Interviewer: The target is a MoaD/ThiS family protein from Candidatus Bathyarchaeota archaeon, and the binder is a nanobody. Both are numbered straight along the chains shown here.
Target sequence: MKVKVRAFGNLMATLGNDTVVELESDSKVGDLLSMLRKKTEAVQKEALSRFDRTEPELTVLINGQNIQALSGLETLLRDGDLVVLLPAFHGG
Starting nanobody, the first parent sequence: QVQLVESGGGLVQAGGSLRLSCAASGFTSRVLSVAWYRQAPGKEREWVAAIQDLYGAIRYADSVKGRFTISRDNAKNTVYLQMNSLKPEDTAVYYCNVLVLRPDGDVDEYWGQGTQVTVSA

Designer: The structures and the binding outcomes are both computed, the outcomes from interface scores on predicted structures, and nothing here is measured.

Interviewer: How would you describe the impact of Ala35 to Met together with Arg59 to His on binding?

Designer: In the parent sequence, Ala35 in CDR1 only grazes the target's Phe89. Arg59 in CDR2 forms a salt bridge with the target's Glu57 and lies against Phe89. The predicted impact of the pair is negligible, so the parent sequence stays. The modelled pose shifts: His59 now rests on the target's Pro87 and Ala88, Met35 lightly meets Phe8, Gly9, Leu86 and Pro87, and the binder's Tyr37 hydrogen-bonds to the backbone of Gly9. My inference is that these new contacts roughly repay the lost salt bridge.

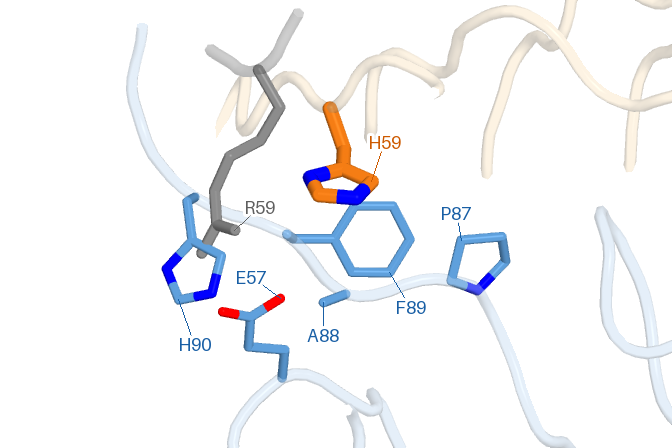
Arg59 to His, with the old side chain in gray, the new one in orange and the target's Glu57, Pro87, Ala88, Phe89 and His90 in blue. Here and below, any dashes link polar atoms that lie close in one sampled model; some don't hold up in repeat predictions, and the text doesn't count them.

Interviewer: Does Val107 to Glu cost us anything in binding to the target?

Designer: Val107 sits in CDR3. Its backbone hydrogen-bonds to the target's Arg6, and its side chain nestles against Phe8 and Val84. Yes, a large loss of binding is predicted, and the parent sequence stays. The model doesn't settle on a reliable placement for this variant, so there are no new contacts to read. The likely reason is that a charged side chain is a poor match for oily neighbors such as Phe8 and Val84.

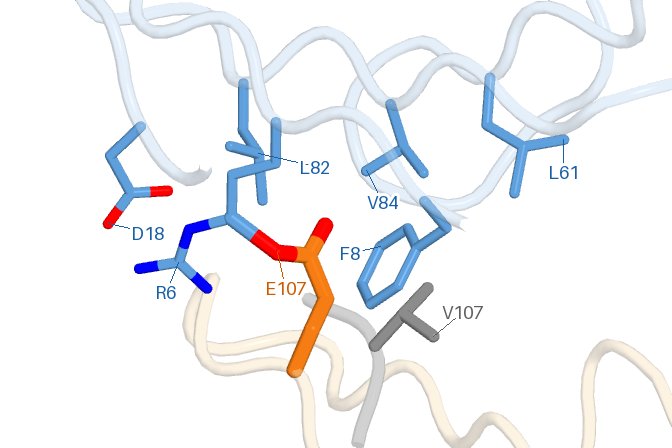
Val107 to Glu, shown with the target's Arg6, Phe8, Asp18, Leu61, Leu82 and Val84.

Interviewer: Thinking about Tyr55 to Phe for the binder. Worth it?

Designer: Tyr55, in CDR2, hydrogen-bonds to the target's Asn66 and packs against it. Not for binding; no real change is expected, and the parent sequence stays. Phe55 lacks the hydroxyl group and settles on the target's Thr59 and Gln68 instead, while the binder's Leu99 picks up contact with Leu86. That extra packing may make up for the missing hydrogen bond.

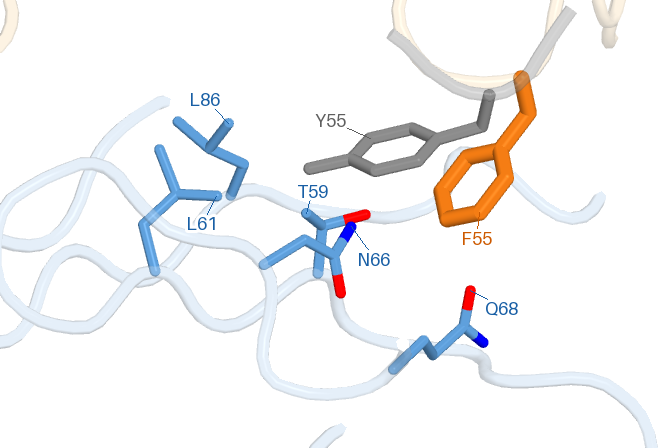
Tyr55 to Phe, shown with the target's Thr59, Leu61, Asn66, Gln68 and Leu86.

Interviewer: Can you tell me whether Val107 to Gln improves or worsens binding to the target?

Designer: This is the same CDR3 valine, held by its backbone to the target's Arg6 and by its side chain to Phe8 and Val84. The substitution worsens binding, by a wide margin in the predictions, and the parent sequence stays. Again the modelled placement is too uncertain to give contacts. Gln carries no charge, yet it fares as badly as Glu, which suggests that polarity alone is enough to spoil this oily spot.

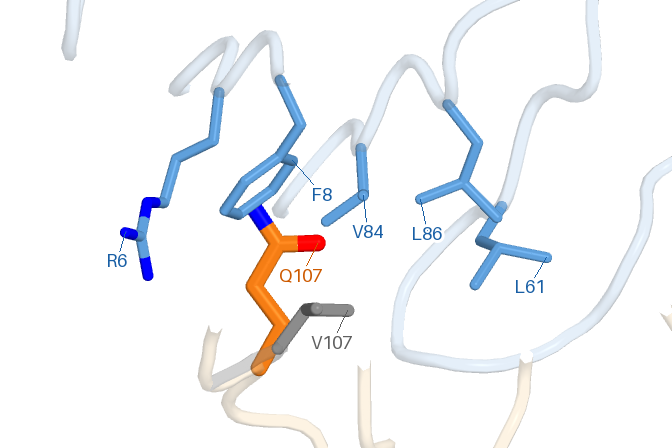
Val107 to Gln, laid onto the earlier design's pose, with the target's Arg6, Phe8, Leu61, Val84 and Leu86.

Interviewer: How would you describe the impact of Asp106 to Gln on binding?

Designer: Asp106 is the neighbor of Val107 in CDR3. It forms a salt bridge with the target's Arg6 and also packs on Arg6 and Leu82. The impact is negative, most likely, and large, so the parent sequence stays. No dependable pose emerges for Gln106. The simplest inference is lost charge: Gln is polar, but it can't form a salt bridge with Arg6.

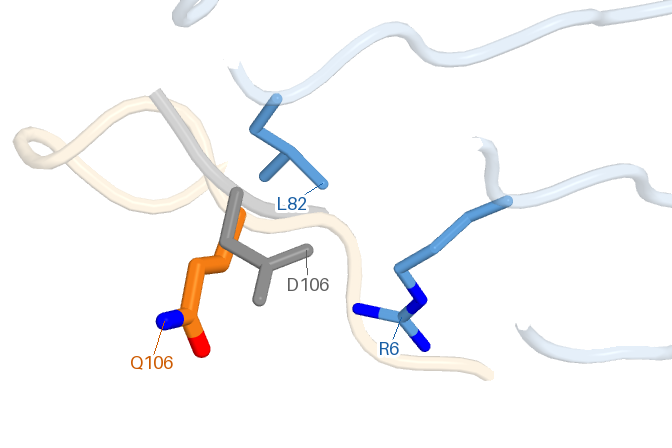
Asp106 to Gln, shown with the target's Arg6 and Leu82.

Interviewer: Does Tyr55 to Arg cost us anything in binding to the target?

Designer: The parent sequence still has Tyr55 here, bonded to and packed on the target's Asn66. No cost is predicted; binding holds, with no gain either, so the parent sequence stays. Arg55 does little more than brush the target's Gln68. Since so much contact disappears without a penalty, this position probably contributes little to binding in this parent sequence.

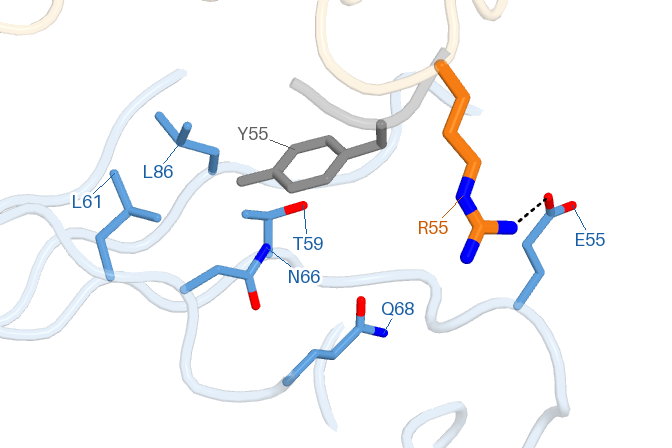
Tyr55 to Arg, shown with the target's Glu55, Thr59, Leu61, Asn66, Gln68 and Leu86.

Interviewer: Thinking about Gly105 to Asn for the binder. Worth it?

Designer: Gly105, in CDR3, has only light contact with the target's Asn63, Gly64, Leu82 and Val84. Not for binding; no change is expected, and the parent sequence stays. The Asn105 side chain does hydrogen-bond to the backbone of the target's Asn63, and it packs on Asn63 and Gly64. However, the binder's Asp106 loses its packing on Arg6, so the gain and the loss may cancel.

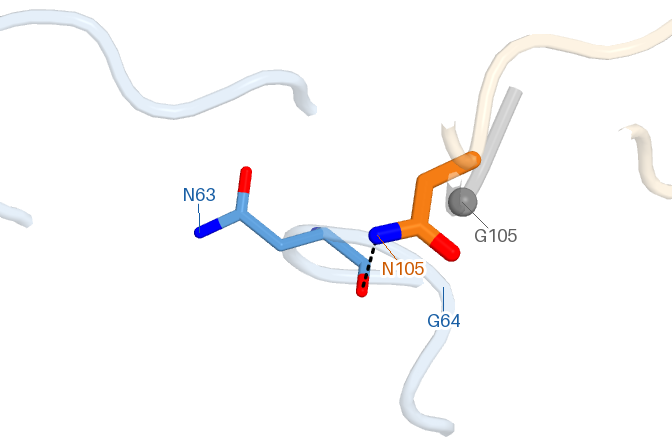
Gly105 to Asn, shown with the target's Asn63 and Gly64.

Interviewer: Can you tell me whether Gly56 to Asp improves or worsens binding to the target?

Designer: Gly56 is in CDR2 and has no steady contact with the target. The substitution improves binding, according to the predictions, and this variant becomes the parent sequence. Asp56 doesn't touch the target either. The one change nearby is that the binder's Tyr55 gains a hydrogen bond to the target's Thr59. That may help, but it is thin evidence for the whole gain.

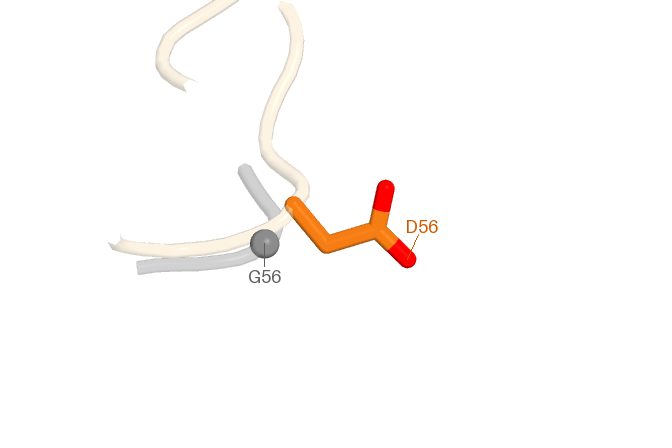
Gly56 to Asp, with no target residue close enough to be drawn.

Interviewer: How would you describe the impact of Val31 to Ile together with Leu99 to Arg on binding?

Designer: Val31, in CDR1, has no steady contact with the target. Leu99, in CDR3, packs on the target's Phe8 and Pro87. The impact is positive, most likely, and the pair is carried into the parent sequence. Arg99 moves over to the target's Phe89, where the binder's Ser33 joins it. The binder's Arg59 swaps its packing on Phe89 for a hydrogen bond to that residue's backbone. A positively charged side chain can sit well against an aromatic ring, which may be why Arg99 suits Phe89. Ile31 still touches nothing, but the two were never tried apart, so the credit stays shared.

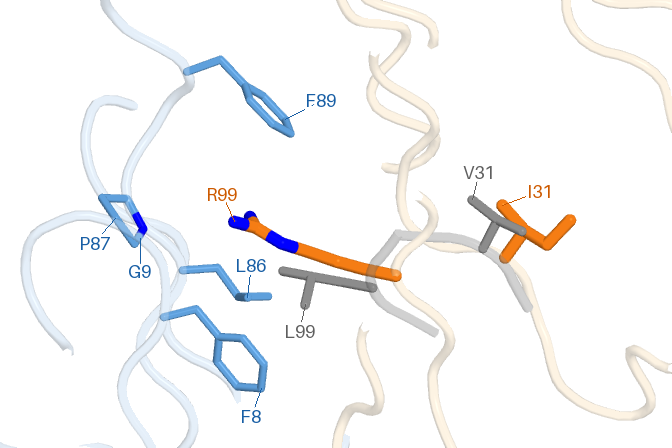
Leu99 to Arg and Val31 to Ile, shown with the target's Phe8, Gly9, Leu86, Pro87 and Phe89.

Interviewer: Does Leu101 to Val cost us anything in binding to the target?

Designer: Leu101, in CDR3, makes light contact with the target's Leu61 and Gly64. Yes, some binding is predicted to be lost, and the parent sequence stays. Val101 packs on Gly64 but no longer reaches Leu61, and the binder's Glu109 comes away from Phe8. Elsewhere there are gains: Arg30 hydrogen-bonds to the backbone of Gly64, and Leu54 packs on Gln68. They evidently don't compensate, perhaps because the shorter side chain fills less of the space near Leu61.

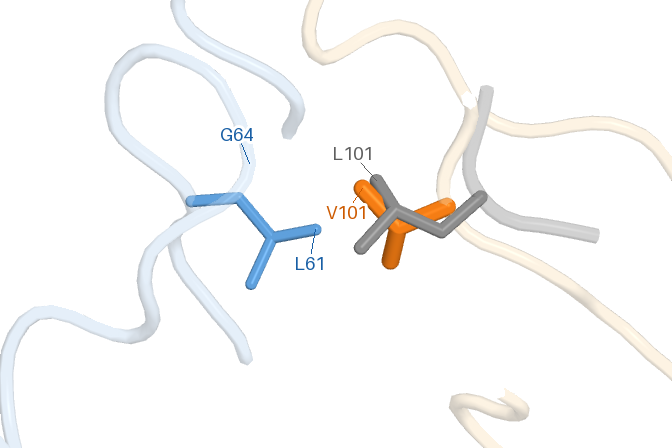
Leu101 to Val, shown with the target's Leu61 and Gly64.

Interviewer: Thinking about Leu54 to Ile for the binder. Worth it?

Designer: Leu54, in CDR2, lightly touches the target's Thr59 and Asn66. Probably, yes. A gain in binding is predicted, and Ile54 enters the parent sequence. The new side chain has the same light contacts with the same two residues, so the contacts don't explain the gain.

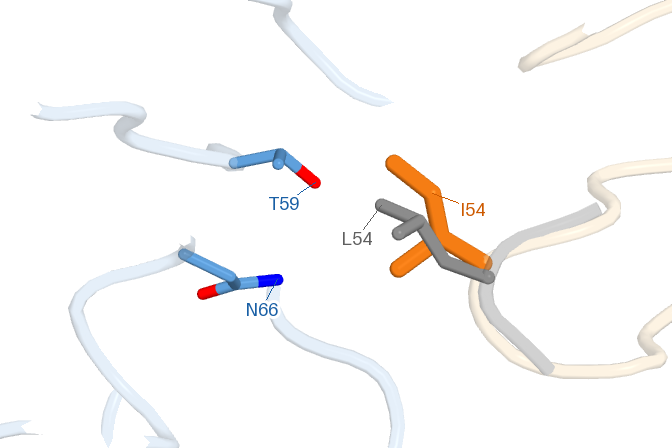
Leu54 to Ile, shown with the target's Thr59 and Asn66.

Interviewer: Can you tell me whether Val107 to Met together with Glu109 to Leu improves or worsens binding to the target?

Designer: Both residues are in CDR3. Val107 packs on the target's Phe8 and Val84, and Glu109 packs on Phe8. The pair worsens binding, with a large predicted drop, and the parent sequence stays. The model offers no trustworthy pose for either new side chain. Met is oily like Val but longer, so size may matter at 107 as well as polarity. The change at 109 could equally be to blame.

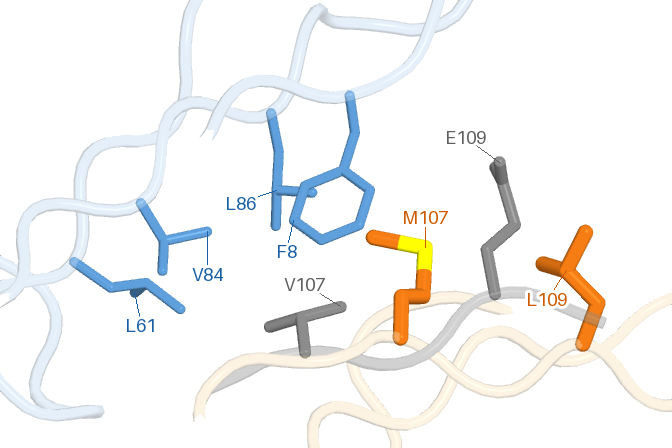
Val107 to Met and Glu109 to Leu, shown with the target's Phe8, Leu61, Val84 and Leu86.

Interviewer: How would you describe the impact of Asp53 to Glu together with Asp56 to Arg on binding?

Designer: Both positions are in CDR2, and neither Asp has steady contact with the target. The impact is positive, most likely, and both substitutions join the parent sequence. Glu53 and Arg56 don't touch the target either, so the contacts leave the gain unexplained. No simple charge rule fits position 56, since a negative Asp and then a positive Arg each arrive with a predicted gain.

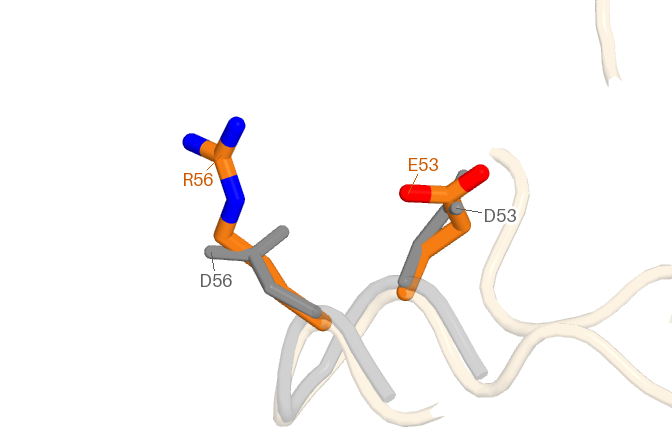
Asp53 to Glu and Asp56 to Arg, with no target residue close enough to be drawn.

Interviewer: Does Ala50 to Trp cost us anything in binding to the target?

Designer: Ala50, in CDR2, is a small residue packed on the target's Phe89. Yes, a heavy loss of binding is predicted, and the parent sequence stays. Trp50 does cover Phe89 and reaches Ala88, but the binder's Ser33, Ala35 and Arg99 all lose their contact with Phe89. The bulky ring probably crowds them out.

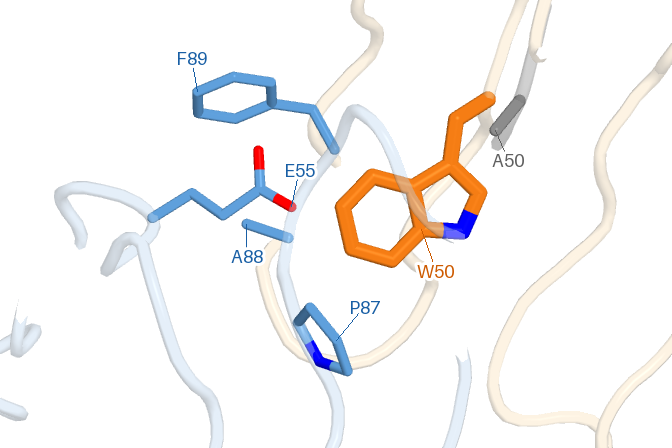
Ala50 to Trp, shown with the target's Glu55, Pro87, Ala88 and Phe89.

Interviewer: Thinking about Leu101 to Arg together with Asp106 to Tyr for the binder. Worth it?

Designer: Leu101 packs on the target's Gly64, while Asp106 has its salt bridge to Arg6 and its packing on Arg6 and Leu82. Probably not; binding is predicted to fall steeply, and the parent sequence stays. Neither new side chain is placed with any certainty. Tyr has no negative charge to offer Arg6, which fits the drop, though Arg101 may share the blame.

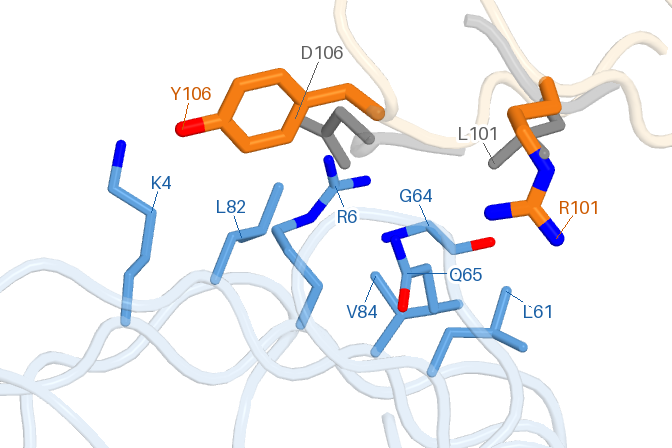
Asp106 to Tyr and Leu101 to Arg, laid onto the earlier design's pose, with the target's Lys4, Arg6, Leu61, Gly64, Gln65, Leu82 and Val84.

Interviewer: Can you tell me whether Ala50 to Trp together with Asp106 to Glu improves or worsens binding to the target?

Designer: Ala50 packs on the target's Phe89, and Asp106 pairs with Arg6. The two substitutions worsen binding, again by a large predicted margin, and the parent sequence stays. No firm pose comes out for either. Glu keeps the negative charge on a longer side chain, but Trp50 is predicted to do heavy damage by itself, so this variant can't tell us what Glu106 does.

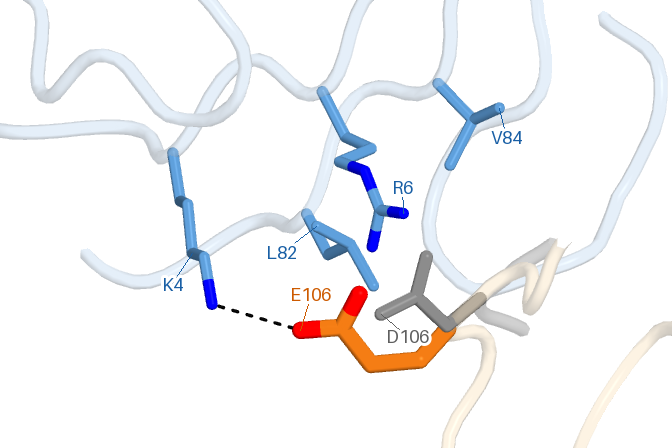
Asp106 to Glu, shown with the target's Lys4, Arg6, Leu82 and Val84.

Interviewer: Which sequence comes out best overall?

Designer: It's the variant that brought in Glu53 and Arg56, on top of Ile31, Ile54 and Arg99. Its predicted binding is far better than the starting design's.
Best nanobody: QVQLVESGGGLVQAGGSLRLSCAASGFTSRILSVAWYRQAPGKEREWVAAIQEIYRAIRYADSVKGRFTISRDNAKNTVYLQMNSLKPEDTAVYYCNVRVLRPDGDVDEYWGQGTQVTVSA

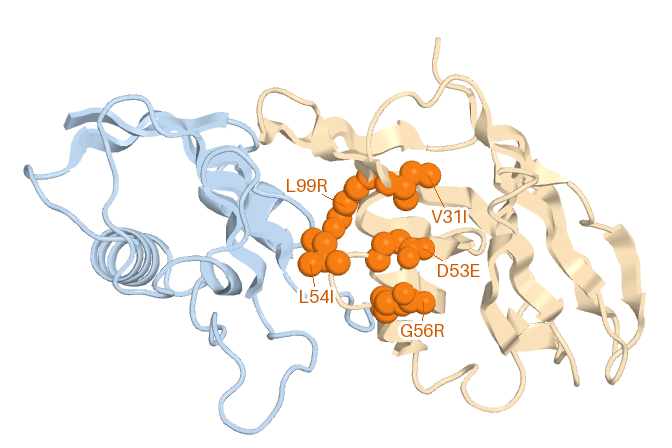
The whole final complex, with the target in pale blue, the binder in pale orange, and the changed side chains Ile31, Glu53, Ile54, Arg56 and Arg99 as orange spheres.

Interviewer: So what does this target want from a binder?

Designer: The predictions favor two anchors. The first is the target's Phe89, which is met by the binder's Ser33, Ala35, Tyr37, Trp47, Ala50 and Arg99. Position 50 should stay small, because Trp there is predicted to be very costly. Arg99 looks favorable, though it was only tried alongside Ile31. Arg59 bonds to the target's Glu55 and to the backbone of Phe89, yet His was tolerated there when paired with Met35, so it isn't shown to be essential.

The second anchor is CDR3 against the target's Arg6, Phe8, Leu82 and Val84. Position 106 wants a negative charge for Arg6, and Asp is the safe choice: Gln fails alone, while Tyr and Glu fail only in pairs. Position 107 wants a compact, oily Val. Avoid Glu and Gln, and be wary of Met, which was tested only with Leu109. At 101, keep Leu over the shorter Val.

Other positions are more forgiving. Tyr55 could become Phe or Arg, and Gly105 could become Asn, with little predicted effect in the starting design. The CDR2 gains at 53, 54 and 56 are worth keeping, but the contacts don't explain them, so they are poor grounds for a general rule.